# Substitutions in a minibinder against an HxlR-family regulator

The target is an HxlR-family transcriptional regulator from Nitrososphaera.

Target sequence: MERRVHMSIVLDKSSGGFAGATGIARVLGKKWALLILENISAREAARFDDLKRALEGISSTVLSERLKELEHESLVVKKIYKRPPKIEYKLSDSARELQSIMDEIGRWQVRWKREKNLLKGGEGKMQLL

Starting minibinder: SSELEREIEALEKAEEGSPSDAELAEHARAVRKLAKASGSKVLLAAVEFLFQRFIASIVSKHGKSDEDKRSLIRILIRILRRIRSQ

In silico complex, binder last:
């Protein structure tokens, strides 16, 4: 949590406290979470190694933790195959239905981070609009 | 619902103008209420994430341009339109 606690408590009072109100919102706010969802949505069958290669700089431990958290919140579905053994990740039906909004939030978050860095970010990704 | 339609219209009008931070916060709270009433956990989470990021910007005193505020308004409108189409 990046804010002072008292500001968070004041703003979250009507929603029943931050920790108890939205497990989904908490997970979506963690580093890599939106990018993982984006990369899963771009593939018919996303494997762990595919995601690790696409997300430069992520450690295997962090990717595994984020995927478990996303699965726990029902945003990602893990499929386990036995012949041959493999694990694939897909968006849940709910997350797939809202994919375009989630992608737009991801782009907005990148733009917001760029402005904190005073124009250092460069790209803007306006071509995606 | 008529409340949903009124908020879409209010946001569309706000996009054309230069809404204050207080006005935008009121709109974000209204959208959060509508998302909660919709029953969609994912839409509610999206609005909660946006609300937290907007308030963080105000608290940190990193100024946002009118165009940045309009971008946030457009996302809020898209969320409400998704609720409407359900």
């Amino acid at each position: 949590m990046e804010r002072r606690v008292h500001m968070s408590i004041v703003l979250d009072k009507s929603s029943g406290g931050f920790a108890g109100a939205t497990g989904i919102a908490r997970v979506l706010g963690k580093k890599w979470a939106l990018l993982i969802l984006e990369n899963i949505s771009a593939r018919e069958a996303a494997r762990f190694d595919d995601l690790k290669r696409a997300l430069e700089g992520i450690s295997s431990t962090v990717l595994s933790e984020r995927l478990k958290e996303l699965e726990h919140e029902s945003l990602v579905v893990k499929k386990i195959y036995k012949r041959p053994p493999k694990i694939e990740y897909k968006l849940s039906d709910s997350a797939r239905e809202l994919q375009s909004i989630m992608d737009e939030i991801g782009r907005w978050q990148v733009r917001w981070k760029r402005e904190k860095n005073l124009l250092k970010g460069g790209e803007g990704k306006m071509q995606l609009l | 619902s008529s409340e949903l339609e009124r908020e879409i219209e209010a946001l569309e009008k706000a996009e054309e103008g230069s809404p204050s931070d207080a006005e935008l916060a009121e709109h974000a709270r209204a959208v959060r209420k509508l998302a909660k009433a919709s029953g969609s956990k994912v839409l509610l989470a999206a609005v909660e994430f946006l609300f937290q990021r907007f308030i963080a910007s105000i608290v940190s005193k990193h100024g946002k341009s009118d165009e940045d505020k309009r971008s946030l308004i457009r996302i809020l409108i898209r969320i409400l339109r998704r609720i409407r189409s359900q």

Every structure and outcome here is a computed prediction, and none is a measurement.

## R32V

The starting design is the first template, the running best on which each mutant is built, and it has no reliably modelled position on the target. What happens if its Arg32, in helix 2, becomes valine?

Predicted affinity stays about the same, and the template is kept. The mutant's placement is also uncertain, leaving no contacts to interpret.

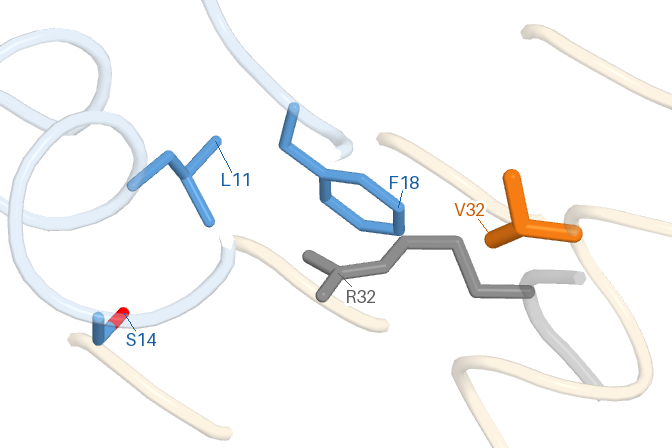
R32V is shown with the old side chain in gray, the new one in orange, and target Leu11, Ser14 and Phe18 in blue. The close-ups each come from a single predicted structure, whose polar contacts are dashed; the discussion ignores those that don't recur across predictions.

## D68S

Binder Asp68 sits in helix 4, with no dependable contacts. How does serine fare there?

Predicted affinity increases, and this mutant becomes the template. The binder now settles into place, with Ser68 against target Trp112, a hydrogen bond to target Glu115 and a backbone hydrogen bond to target Trp108. Removing a negative charge near that glutamate may help, at least in this template.

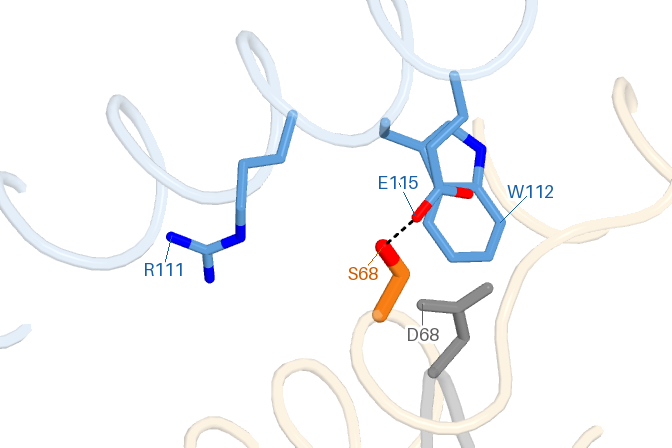
D68S is shown with target Arg111, Trp112 and Glu115.

## R53Y and S68H

Binder Arg53, in helix 3, lies against target Trp108 and makes a backbone hydrogen bond to target Trp112. Binder Ser68 contacts both, plus target Glu115. What if they become tyrosine and histidine, respectively?

The predicted loss is large, and neither substitution is kept. The binder no longer docks reliably. The rings may crowd the tryptophans, though their separate effects are unknown.

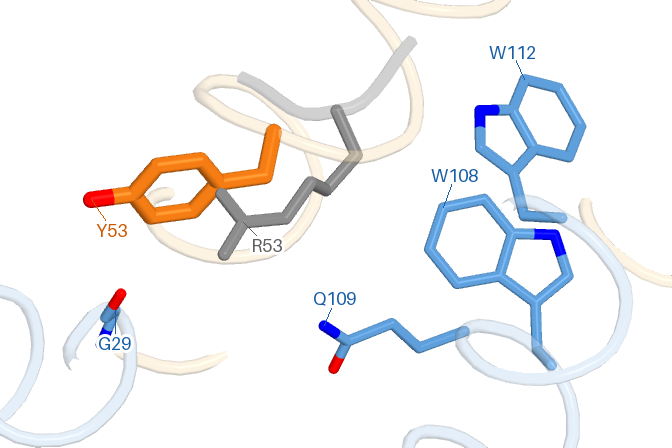
R53Y is laid onto the earlier design's pose, with target Gly29, Trp108, Gln109 and Trp112.

## R53W

What does tryptophan alone do in place of binder Arg53, beside target Trp108 and Trp112?

It is predicted to weaken binding, so arginine stays. The placement again becomes uncertain, suggesting that a rigid ring fits here less readily than a flexible chain.

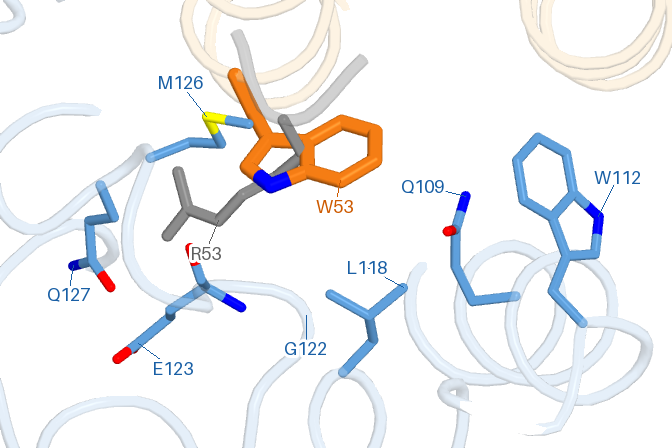
R53W is shown with target residues including Gln109, Trp112 and Leu118.

## E16K

Binder Glu16, in helix 1, has no consistent target contact. Does reversing its charge with lysine matter?

The prediction hardly moves, and the template stands. Lysine finds no partner either. Binder Ile79 loses its packing against target Ile101, at no evident cost.

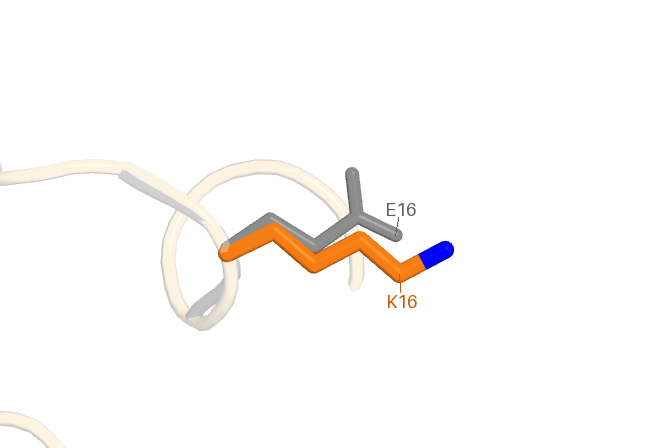
E16K is shown with the old binder laid onto the new pose and no target residue near enough to draw.

## I79K

In the template, Ile79 of helix 4 rests against target Ile101. What follows if it becomes lysine?

Predicted affinity decreases sharply, and isoleucine is retained. The mutant has no dependable docking position. Since E16K loses this contact harmlessly, the likelier problem is a charge in nonpolar surroundings, at the interface or within the binder's fold.

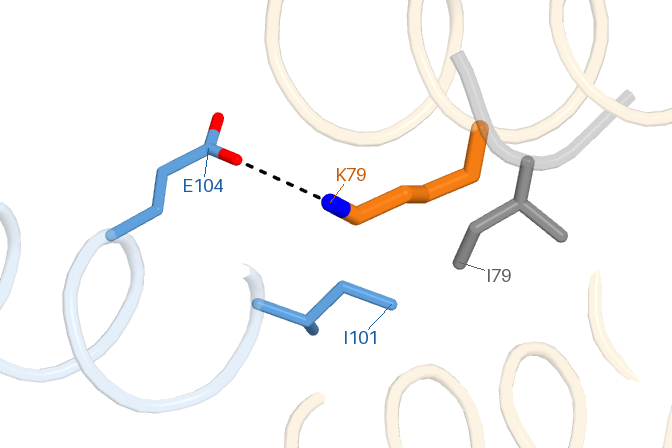
I79K is shown with target Ile101 and Glu104.

## K41E

Binder Lys41, in helix 3, grazes target Ile24. How does glutamate compare?

The two are about level by the score, so lysine stays. Glu41 packs against target Ile24, while the binder shifts and its Arg78 loses a hydrogen bond to target Ser100. These changes may offset each other.

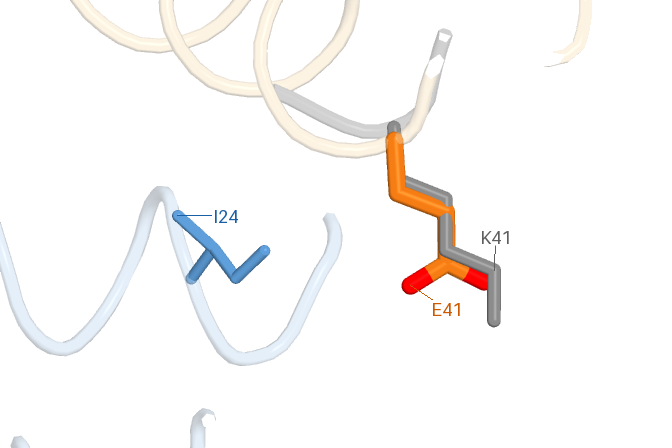
K41E is shown with target Ile24.

## S65N

Ser65, in a binder loop, hydrogen-bonds to target Glu115 through both backbone and side chain. What is the effect of asparagine?

The mutant is inferior by the score and is set aside. Its position on the target is unresolved. Serine's short hydroxyl may provide a bonding geometry that the longer amide cannot copy.

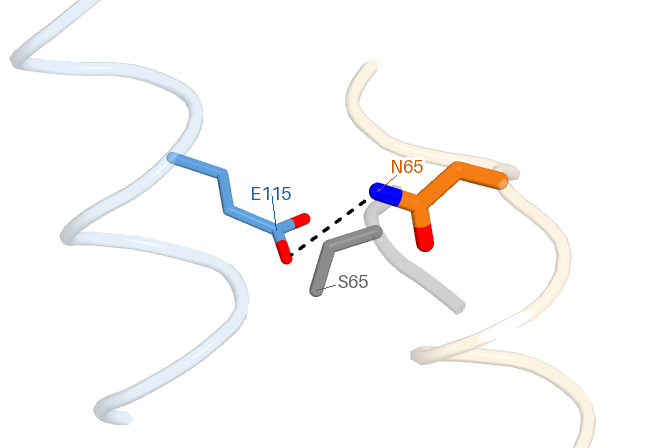
S65N is shown with target Glu115.

## R29K and L43V

Binder Arg29, in helix 2, has no lasting target contact, while Leu43, in helix 3, leans on target Leu98. What comes of lysine at 29 and valine at 43?

Predicted affinity decreases, and the template is unchanged. Neither new residue holds a target contact, although binder Ser57 gains a hydrogen bond to target Trp112 and binder Arg78 packs against target Glu104. Valine's shorter reach is a plausible cause, but it is not tested alone.

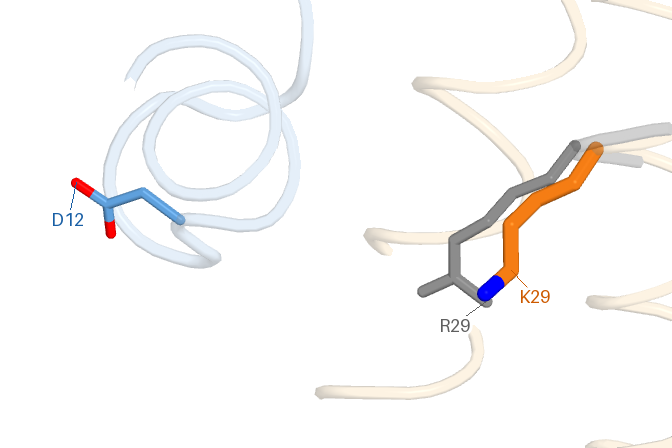
R29K is shown with target Asp12.

## L50F and K64Y

Binder Leu50, in helix 3, nestles against target Ile105 and Trp108. Binder Lys64, in the loop, lies along target Trp112 and hydrogen-bonds to its backbone. How do phenylalanine at 50 and tyrosine at 64 perform?

They are predicted to weaken binding greatly, and both are dropped. No trustworthy arrangement of the complex emerges. Either ring could be too bulky beside the tryptophans.

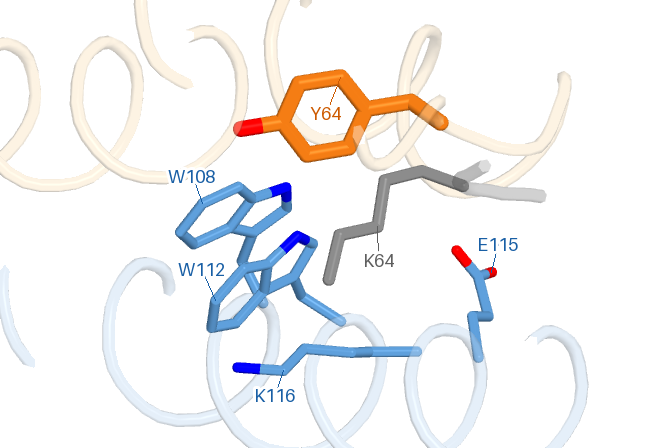
K64Y is shown with target Trp108, Trp112, Glu115 and Lys116.

## V59K and G63S

Binder Val59, in helix 3, has no regular target partner, and loop residue Gly63 just brushes target Leu119. What if they become lysine and serine, respectively?

Predicted affinity is essentially unchanged, and neither is carried forward. Lys59 remains unengaged, while Ser63 skims target Lys116, Asn117 and Leu118. The binder shifts, its His62 trading target Lys116 for Asn117, apparently an even exchange.

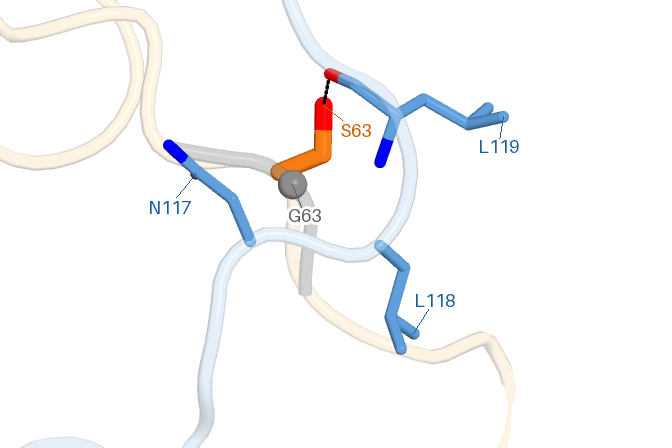
G63S is shown with target Asn117, Leu118 and Leu119, the old binder laid onto the new pose.

## S57E

Binder Ser57, in helix 3, touches target Trp112. What does the longer, charged glutamate bring?

It brings a predicted loss, so serine remains. Glu57 keeps the packing and even adds a hydrogen bond to that tryptophan, so the contacts do not explain the result.

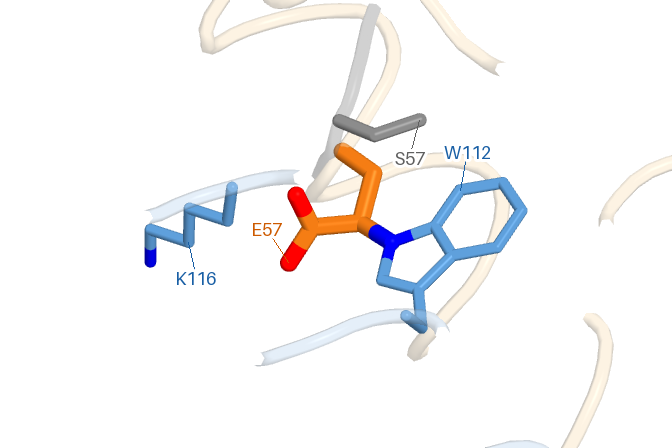
S57E is shown with target Trp112 and Lys116.

## R53H

Binder Arg53 still contacts target Trp108 and Trp112. How does histidine, with its small ring, do here?

Predicted affinity decreases, and the template holds. His53 keeps the Trp108 packing but lacks the backbone hydrogen bond to Trp112. Binder Phe51 picks up target Leu11, but binder Leu50 and His62 part from target Ile105 and Lys116, respectively, and binder Ser65 loses its backbone bond to target Glu115. Even a small ring seems to disturb how the binder sits.

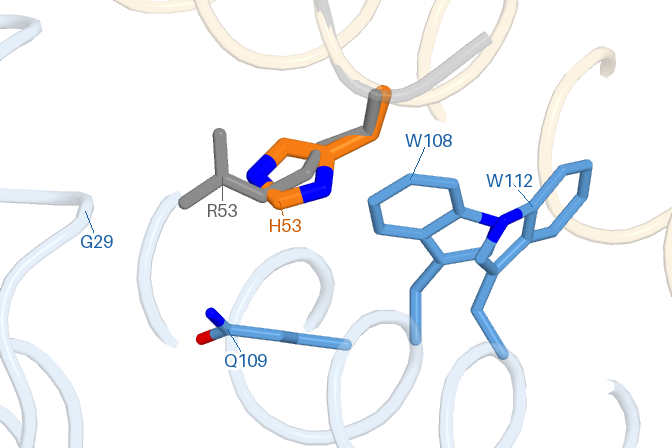
R53H is shown with target Gly29, Trp108, Gln109 and Trp112.

## V42L

Binder Val42, in helix 3, meets target Leu98. What difference does leucine, one carbon larger, make?

The predicted gain is large, and this mutant becomes the template. Leu42 reaches target Leu75 and Met102 as well as Leu98, probably filling a hydrophobic patch that valine only partly covers. The binder also shifts: its Lys61 gains a backbone hydrogen bond to target Asn117, its His62 bonds to the backbone of target Glu115 and Asn117, and its Ile79 leaves target Ile101.

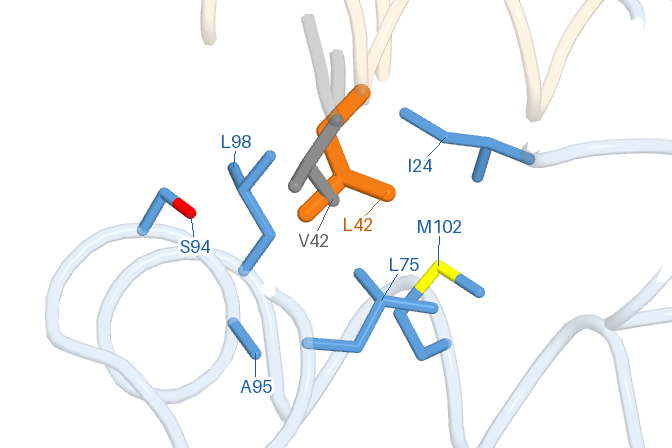
V42L is shown with target residues including Leu75, Ala95, Leu98 and Met102.

## E23Y

Binder Glu23, in helix 2, makes no persistent target contact. Does tyrosine change anything?

The mutant roughly ties with the template by the score and is not adopted. Tyr23 seems too distant to contribute. Binder Leu42 adds target Ala95 and binder Ile79 regains target Ile101, without a clear benefit.

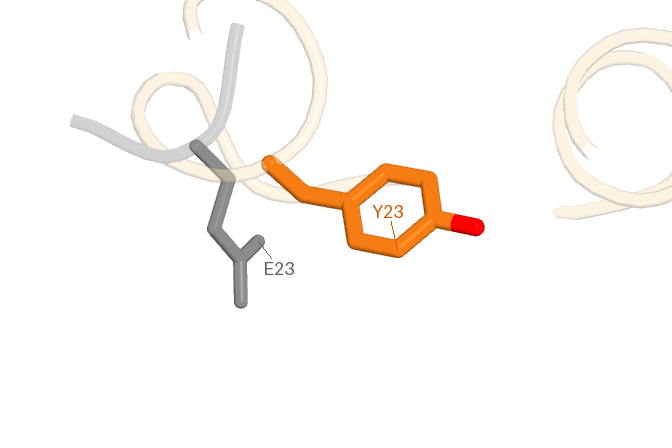
E23Y is shown with no target residue close enough to draw.

## A45G and K64R

Binder Ala45, in helix 3, sits against target Ala21, Ile24 and Ala25. Binder Lys64 packs against target Trp112 and Glu115 and bonds to the tryptophan's backbone. What happens with glycine at 45 and arginine at 64?

The pair is predicted to strengthen binding, and both enter the template. Arg64 keeps the Trp112 contacts, lies against target Lys116 and forms a salt bridge with Glu115. Gly45 only lightly meets target Thr22, Ile24, Ala25 and Leu28.

As the binder shifts, its Leu44 and Glu48 engage target Thr22, and its Leu42 adds target Ala95. It gives up Glu48's packing against target Phe18, Lys61's bond to target Asn117 and His62's bond to target Glu115. The salt bridge may help, or removing a methyl group may let helix 3 reseat, but neither substitution can be credited alone.

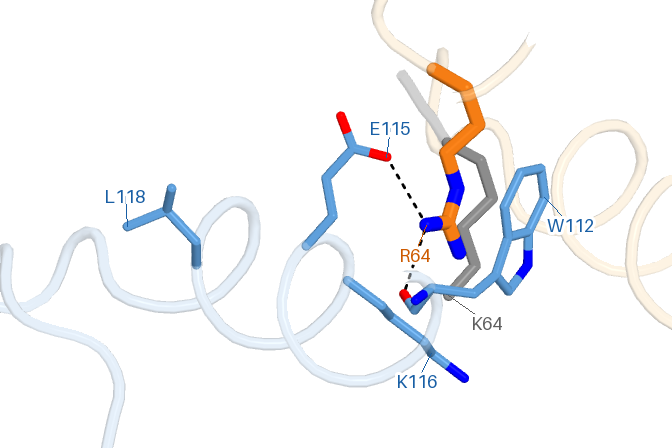
K64R is shown with target Trp112, Glu115, Lys116 and Leu118.

## S68Q and R78K

In binder helix 4, Ser68 touches target Trp112 and hydrogen-bonds to target Glu115, while Arg78 forms a salt bridge with target Glu104. How do glutamine at 68 and lysine at 78 compare?

They are inferior by the score, and the template stays. Gln68 keeps both partners, but Lys78 rests against target Ile101 without the salt bridge. Binder Arg64 also loses its bridge to target Glu115. These losses may outweigh new packing of binder Glu48 and His62 against target Phe18 and Lys116, though either substitution could be responsible.

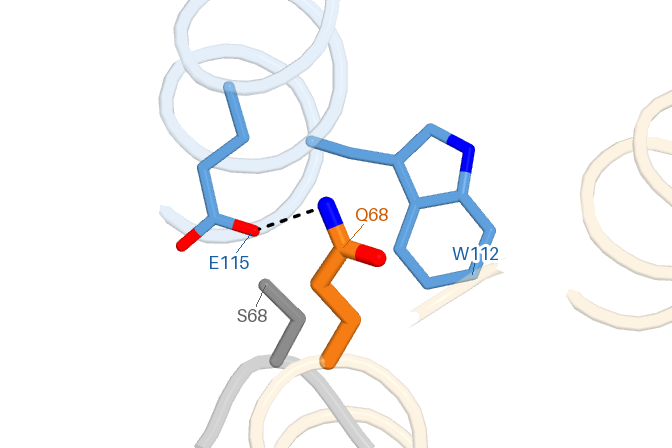
S68Q is shown with target Trp112 and Glu115.

## R53Q and S68D

Binder Arg53 now lies against target Trp108 and bonds to the backbone of target Gly29, while binder Ser68 contacts target Trp112 and Glu115. What if 53 becomes glutamine and 68 returns to aspartate?

Predicted affinity is about the same, so the template is retained. Gln53 keeps only the Trp108 packing. Asp68 puts a like charge near target Glu115, and binder Ser65 loses its bonds to that glutamate. The contacts do not explain why this costs so little. Glutamine may compensate, or this template may depend less on Ser68.

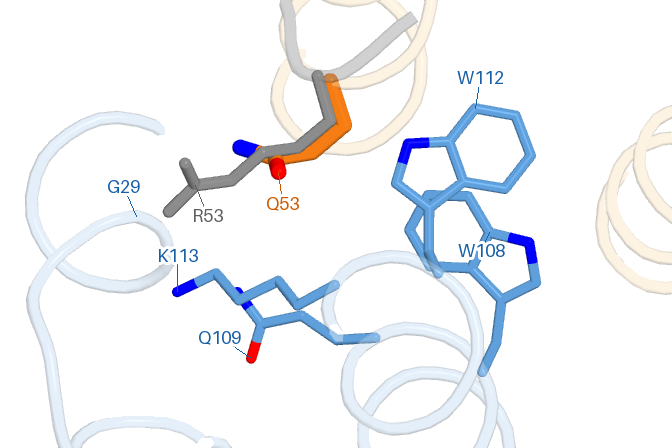
R53Q is shown with target Gly29, Trp108, Gln109, Trp112 and Lys113.

## V42L, A45G, K64R and D68S together

The best design carries these four substitutions and is far superior to the start by the score, with a confidently modelled interface.

Final sequence: SSELEREIEALEKAEEGSPSDAELAEHARAVRKLAKASGSKLLLGAVEFLFQRFIASIVSKHGRSDESKRSLIRILIRILRRIRSQ

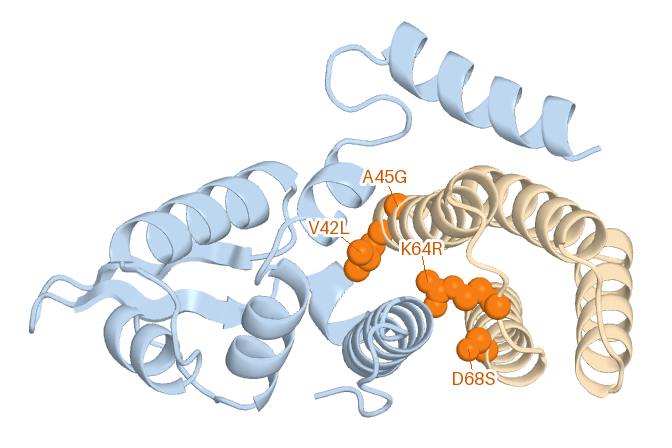
The final complex has the target in pale blue, the binder in pale orange, and side chains that differ from the start as orange spheres.

The predictions favor a binder whose helix 3 covers the target's nonpolar surface. Leucine at 42, the clearest single improvement, reaches target Leu75, Ala95, Leu98 and Met102, with binder Leu43 also on Leu98. Binder Phe49 spans a patch including target Leu28, Leu34 and Ile105, although it is never varied. Binder Leu50, Leu72 and Ile75 gather around target Trp108, and binder Phe54 meets target Trp112.

Around this core, the predictions favor well-matched polar side chains. Target Glu115 takes an arginine at binder position 64 and small hydroxyls at 65 and 68, though the preference at 68 depends on context. Binder Arg78 and Arg82 pair with target Glu104 and Glu97, respectively, and binder Glu48 bonds to target Thr22. Binder position 53 appears to suit a flexible polar chain lying against target Trp108.

By the same predictions, the binder should avoid rings at 53, glutamate at 57, asparagine at 65 and lysine at 79. Valine at 43, aromatics at 50 and 64, histidine or glutamine at 68 and lysine at 78 are also suspect, though each is tested only alongside another substitution.